Nanobody variants against a fungal ribosomal protein

The target is the ribosomal protein L23/L25 N-terminal domain-containing protein from Dikarya.

Target sequence: MKKIEENNTLVFIVDIKANKRQIKDAVKKLYDVDAVKVNTLIRPDGRKKAFVRLTPDVDALDIAATKLNIV

Starting nanobody, numbered sequentially along the chain: QVQLVETGGGLVQAGGSLRLSCAASGNTSSITQMGWYRQAPGKQRELVAAISSDGEIYYADSVQGRFTISRDNAKNAVYLQMNSLTPEDTAVYFCNALARVPGIRFMEAEYWGQGTQVTVSS

This is the structural model for those sequences.
Amino acid sequence: MKKIEENNTLVFIVDIKANKRQIKDAVKKLYDVDAVKVNTLIRPDGRKKAFVRLTPDVDALDIAATKLNIV
Amino acid sequence: QVQLVETGGGLVQAGGSLRLSCAASGNTSSITQMGWYRQAPGKQRELVAAISSDGEIYYADSVQGRFTISRDNAKNAVYLQMNSLTPEDTAVYFCNALARVPGIRFMEAEYWGQGTQVTVSS
């Protein structure tokens, strides 16, 4: 995904009721990484998409490849 | 992790039909939704159809009534039957899957296939 490479950002689909704090906490708990910013949008099918920008000391591409197995 | 493989693309005359297939492998028990996106040259990728693991179905307005999504749970596969095709349906079609992230019930990861070309001649 272009955002991973350009903006150090992981992309998730989240429950419509999930807030940005819950998303930040989940990413920290599961992958031991800190989020600088979380942006969300609602897709046409009604699902919520979250863009989780990581701190510069962590490489989102490495997390995607090693923890999520997204190439 | 989930791997997706699309088949069934090709060249078809306007008014014709084509059936796309997408097979999932890997951690398929975690999949909660599968679907199809398409991207025409110079356009943004758009959601065409999706089917959730509980059978809920979505269609984009542009394909409603012409395309049918279906699922074979035993094979972990989804199909897109495309009828009454027009040149405007020409695009690369991508299989898409959502899968649960272990340990978090409210988050899913998104997986993509490599895409299959559909070309509709006038």

All structures and binding outcomes here are computed, not measured.

The binder's Ala109, in CDR3, only grazes the target's Ile70. Is binding lower or higher after changing alanine 109 to valine?

Prediction: Higher. Valine packs against the target's Phe12, Leu68 and Ile70, probably filling hydrophobic space that alanine leaves empty. This variant becomes the current lead.

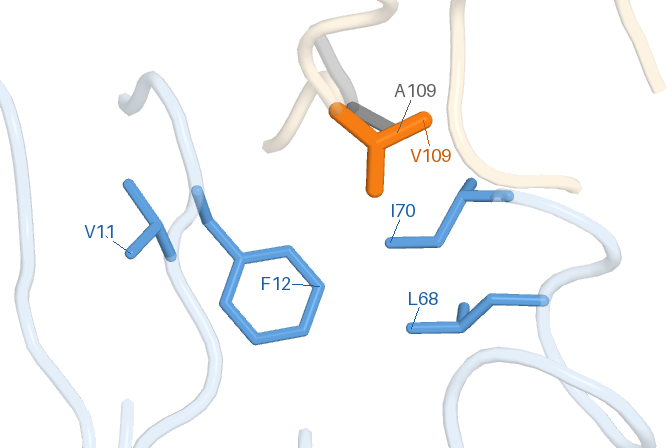
Alanine 109 to valine near Phe12, Leu68 and Ile70, with the old side chain gray, the new one orange and target residues blue. Here and below, any dashes link polar atoms that lie close in one sampled model; the discussion ignores those that don't recur across predictions.

The binder's Leu98, in CDR3, rests on the target's Ile13 and Arg47. What happens to binding with leucine 98 to isoleucine?

Prediction: Binding probably stays level. The similarly sized isoleucine keeps both partners, although binder Val101 loses target Phe12 and binder Met107 loses target Val14. Leucine stays.

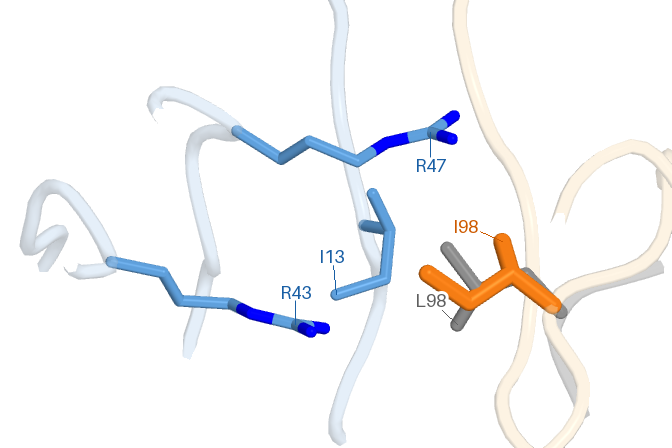
Leucine 98 to isoleucine beside target Ile13 and Arg47.

In CDR3, Phe106 makes a backbone hydrogen bond with the target's Asp15 and contacts its Ala18, Gln22 and Ala26. If we introduce phenylalanine 106 to isoleucine, should the binder improve?

Prediction: No, expect a decline. No reliable bound arrangement emerges, so the new contacts are unknown. The broad ring may cover this surface better than a branched chain can.

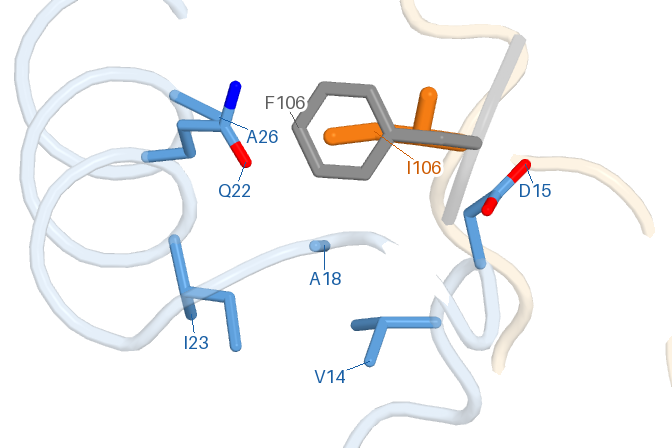
Phenylalanine 106 to isoleucine near target Asp15, Ala18, Gln22 and Ala26.

Next along CDR3, Met107 lies against the target's strand residues Phe12 and Val14. Is binding lower or higher after methionine 107 to leucine?

Prediction: Lower. Leucine keeps both contacts, while binder Phe106 gains packing on target Asp15 and binder Val101 loses target Phe12. These shifts do not clearly explain the decline, and methionine stays.

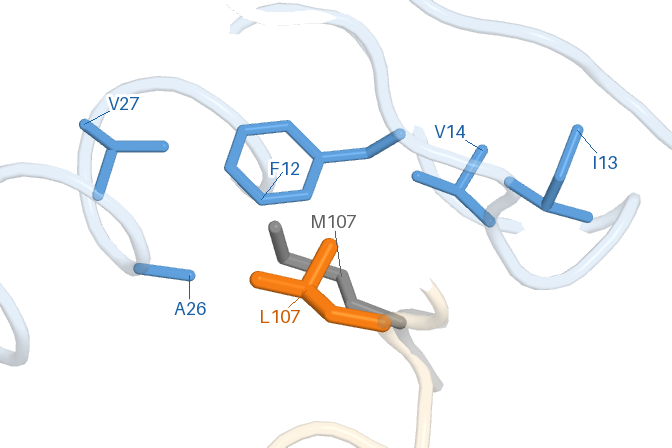
Methionine 107 to leucine near target Phe12 and Val14.

The binder's Val101, also in CDR3, touches the target's Phe12. What happens to binding with valine 101 to serine?

Prediction: Binding probably deteriorates. The complex cannot be modelled with confidence. A small polar side chain is presumably a poor replacement for a compact hydrophobic one beside an aromatic ring.

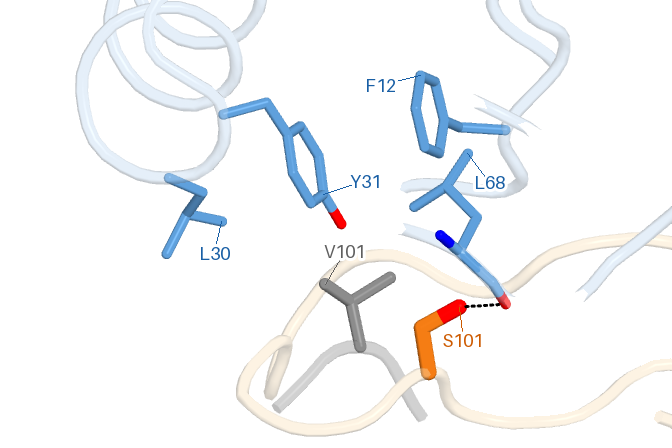
Valine 101 to serine near target Phe12 and Leu68.

CDR3's Ile104 leans on Ala26 and Leu30 in a target helix. If we introduce isoleucine 104 to serine, should the binder improve?

Prediction: Yes, improvement expected. Serine only brushes Leu30, but binder Met107 now reaches Ala26, and Gln33 in CDR1 hydrogen-bonds to target Asp45. Removing bulk may let the loop settle differently. This variant becomes the current lead.

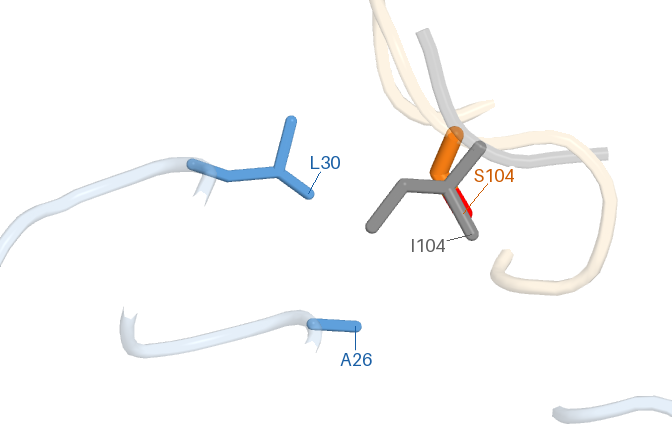
Isoleucine 104 to serine beside target Ala26 and Leu30.

The binder's Met107 now contacts the target's Phe12, Val14 and Ala26. Is binding lower or higher after methionine 107 to tyrosine?

Prediction: Much lower. Tyrosine touches the same residues, but neighboring Phe106 loses the target's Ile23. The rigid ring may be too bulky for this space between strand and helix.

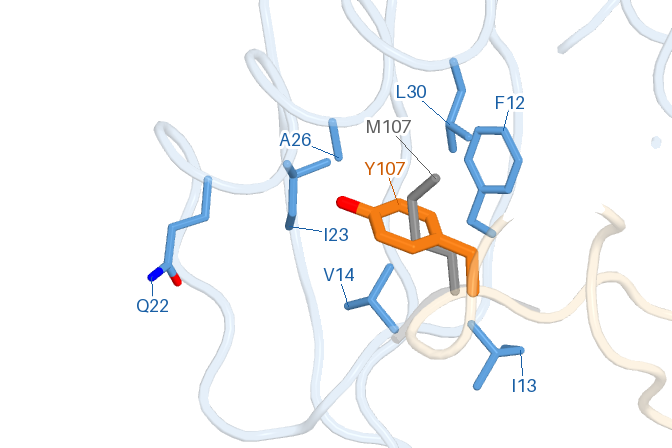
Methionine 107 to tyrosine among target Phe12, Val14, Ile23 and Ala26.

The binder's Leu98 still rests on the target's Ile13 and Arg47. What happens to binding with leucine 98 to isoleucine, now that Ser104 is present?

Prediction: Binding probably stays level. Both contacts persist. Binder Thr32 and Gln33 gain hydrogen bonds to Arg47 and Glu108 packs on Ile13, while Met107 loses target Val14. Either branching pattern seems acceptable, and leucine stays.

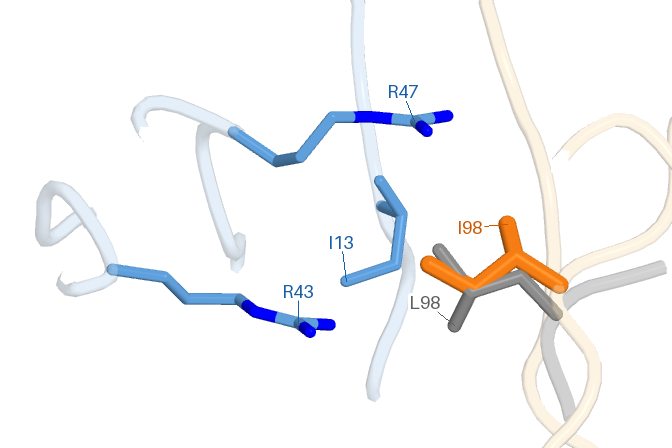
Leucine 98 to isoleucine near target Ile13, Arg43 and Arg47.

CDR3's Glu108 forms a backbone-to-backbone hydrogen bond with the target's Ile13 and a salt bridge with its Arg47. If we introduce glutamate 108 to proline, should the binder improve?

Prediction: No, expect a steep decline. The variant has no dependable placement on the target. Proline lacks an amide hydrogen and restricts the backbone, which probably disrupts pairing with the target's strand.

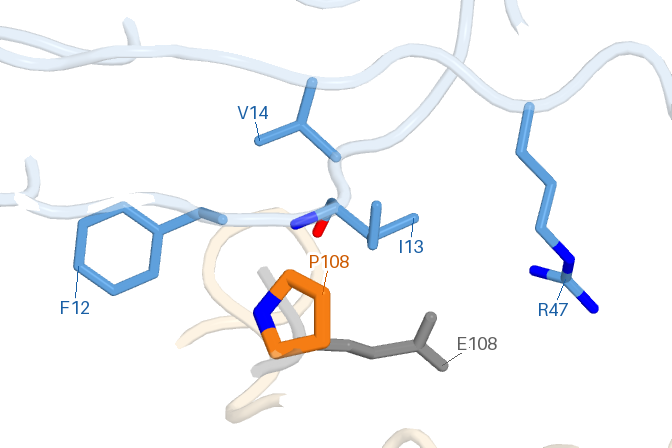
Glutamate 108 to proline near target Ile13 and Arg47, with the variant overlaid on the earlier design's pose.

The binder's Val109 nestles against the target's Phe12, Leu68 and Ile70. Is binding lower or higher after valine 109 to serine?

Prediction: Lower. Serine scarcely reaches those residues, although binder Phe106 gains contact with target Gln22. Like alanine, serine seems too small to fill this hydrophobic patch.

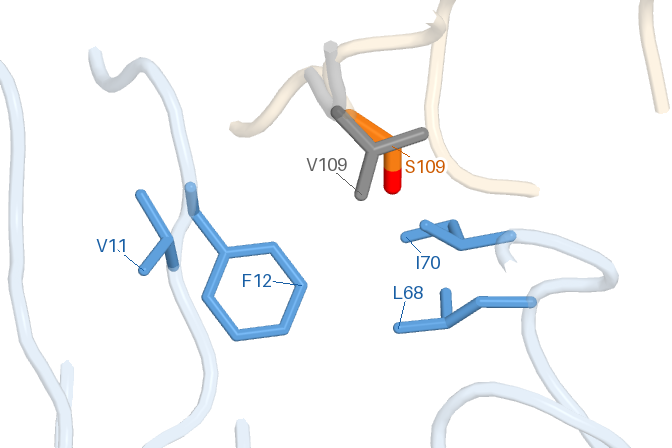
Valine 109 to serine near target Phe12, Leu68 and Ile70.

In CDR2, Tyr58 lies against the target's loop residues Pro44 and Asp45. What happens to binding with tyrosine 58 to arginine?

Prediction: Binding probably stays level. Arginine hydrogen-bonds to the Asp45 backbone but sits near the like-charged target Arg47. Binder Gln33 switches its hydrogen bond from Asp45 to Arg47, framework Tyr37 engages Asp45, and Glu108 loses its salt bridge. Gains and losses may cancel, and tyrosine stays.

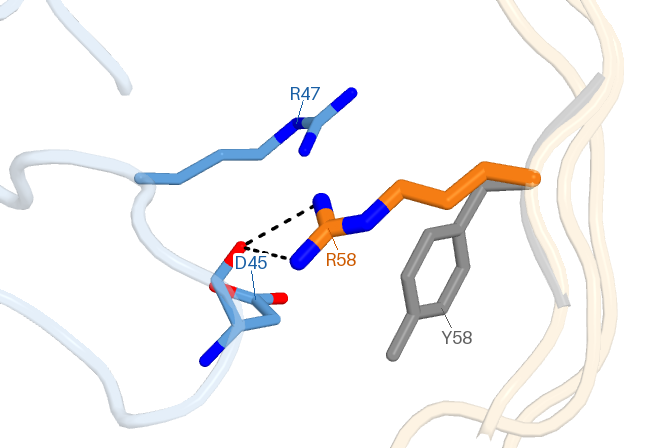
Tyrosine 58 to arginine near target Asp45 and Arg47, with the old binder overlaid on the new pose.

In the current lead, Val101 contacts the target's Phe12 and Leu68. If we introduce valine 101 to tryptophan, should the binder improve?

Prediction: No, expect a large decline. No trustworthy complex is obtained. Tryptophan may simply not fit, which, taken with the serine variant, suggests that this site needs a modest hydrophobic side chain.

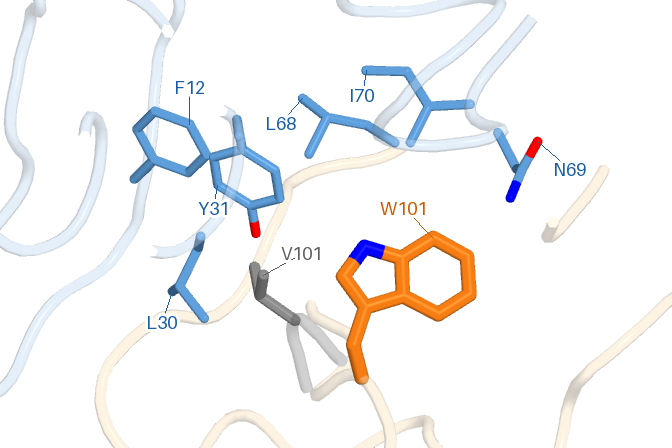
Valine 101 to tryptophan near target Phe12, Leu30, Tyr31 and Leu68.

The binder's Ser104 makes only glancing contact with the target's Leu30. Is binding lower or higher after serine 104 to aspartate?

Prediction: Lower. Aspartate packs against Leu30, and binder Phe106 loses target Ile23. A charge beside a hydrophobic residue is probably costly, so serine remains the best fit tried here.

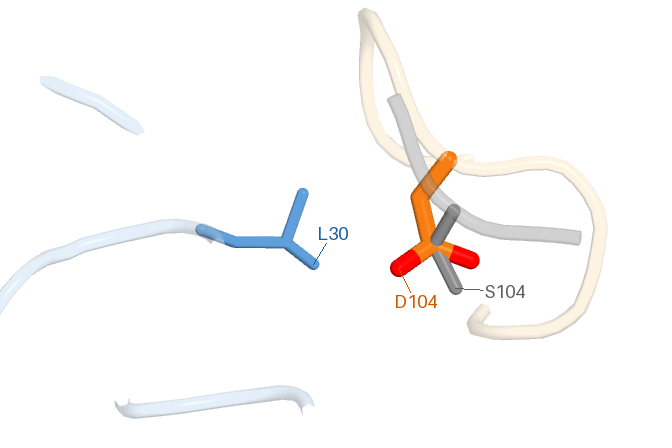
Serine 104 to aspartate beside target Leu30.

The binder's Glu108 retains its backbone bond to the target's Ile13 and its salt bridge to Arg47. What happens to binding with glutamate 108 to histidine?

Prediction: Binding probably stays level. Histidine gives up the salt bridge but keeps the backbone bond and packs on Ile13, while binder contacts around target Asp45 rearrange. Given the proline result, the backbone seems to matter more than the charge. Glutamate stays.

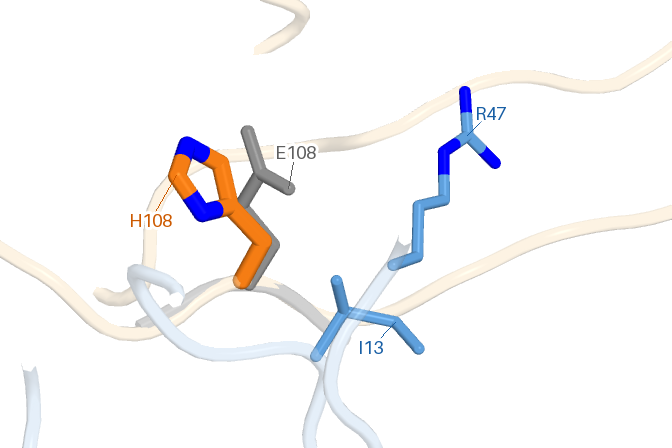
Glutamate 108 to histidine near target Ile13 and Arg47.

At the end of CDR3, Tyr111 rests on the target's Ile70. If we introduce tyrosine 111 to alanine, should the binder improve?

Prediction: No, expect no meaningful change. Alanine makes no lasting contact with the target, suggesting that the ring contributes little. Tyrosine is nevertheless retained.

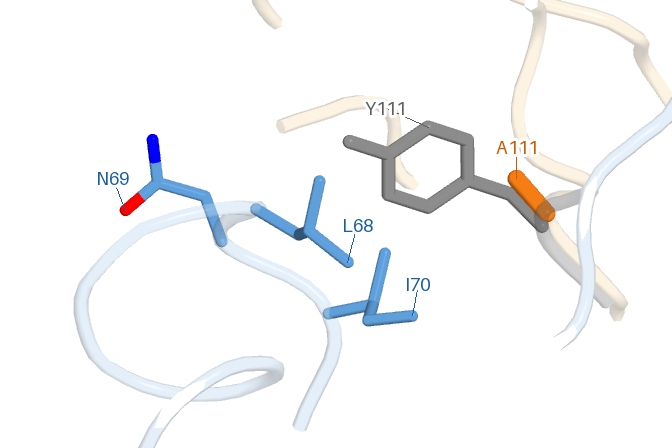
Tyrosine 111 to alanine near target Leu68, Asn69 and Ile70.

The binder's Met107 still touches the target's Phe12, Val14 and Ala26. Is binding lower or higher after methionine 107 to leucine, this time alongside Ser104?

Prediction: Higher. Leucine keeps Phe12 and Ala26 and trades Val14 for Leu30. Binder Phe106 gains target Gln22 but loses its backbone bond to Asp15, and Glu108 packs on target Ile13. The same substitution ranked worse with Ile104, so serine may free room for leucine against the helix. This variant becomes the current lead.

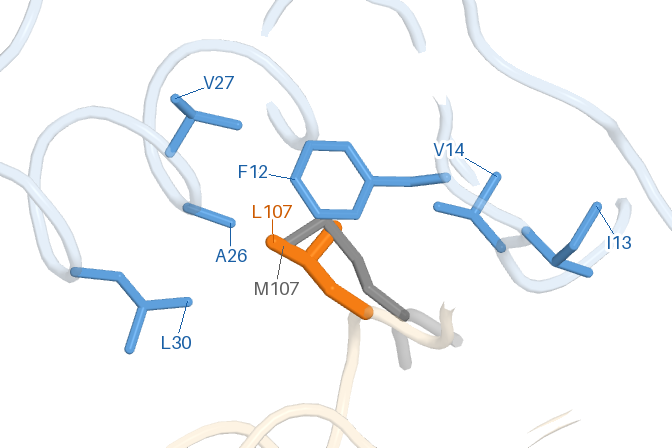
Methionine 107 to leucine among target Phe12, Val14, Ala26 and Leu30.

The best design overall combines alanine 109 to valine, isoleucine 104 to serine and methionine 107 to leucine. It is predicted to bind far better than the starting nanobody, with moderate confidence in the modelled interface.

Final sequence: QVQLVETGGGLVQAGGSLRLSCAASGNTSSITQMGWYRQAPGKQRELVAAISSDGEIYYADSVQGRFTISRDNAKNAVYLQMNSLTPEDTAVYFCNALARVPGSRFLEVEYWGQGTQVTVSS

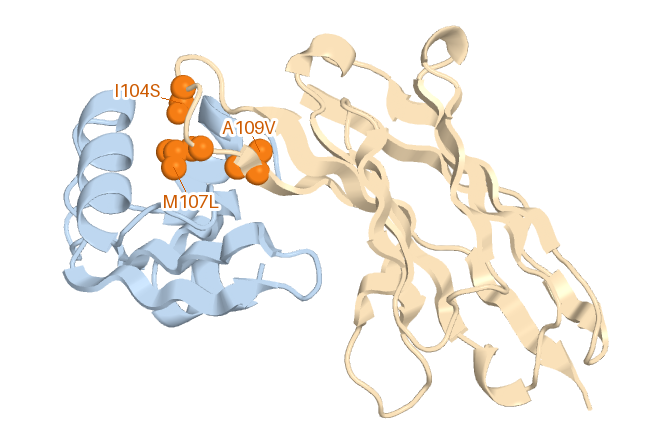
The whole final complex, with the target pale blue, the binder pale orange and the substituted side chains as orange spheres.

Against this target, the predictions favor a CDR3 that pairs its backbone with the target's Ile13 and places medium-sized hydrophobic side chains around its Phe12. That means valine at binder positions 101 and 109, phenylalanine at 106 against the helix, and leucine at 107 provided that 104 is a small, neutral serine. Binder Glu110 forms modelled salt bridges with target Arg43 and Lys49, though its importance is untested, and positions 58, 98 and 111 tolerate the alternatives tried. The predictions argue against large rings at 101 or 107, serine at 101 or 109, isoleucine at 106, aspartate at 104 and proline at 108.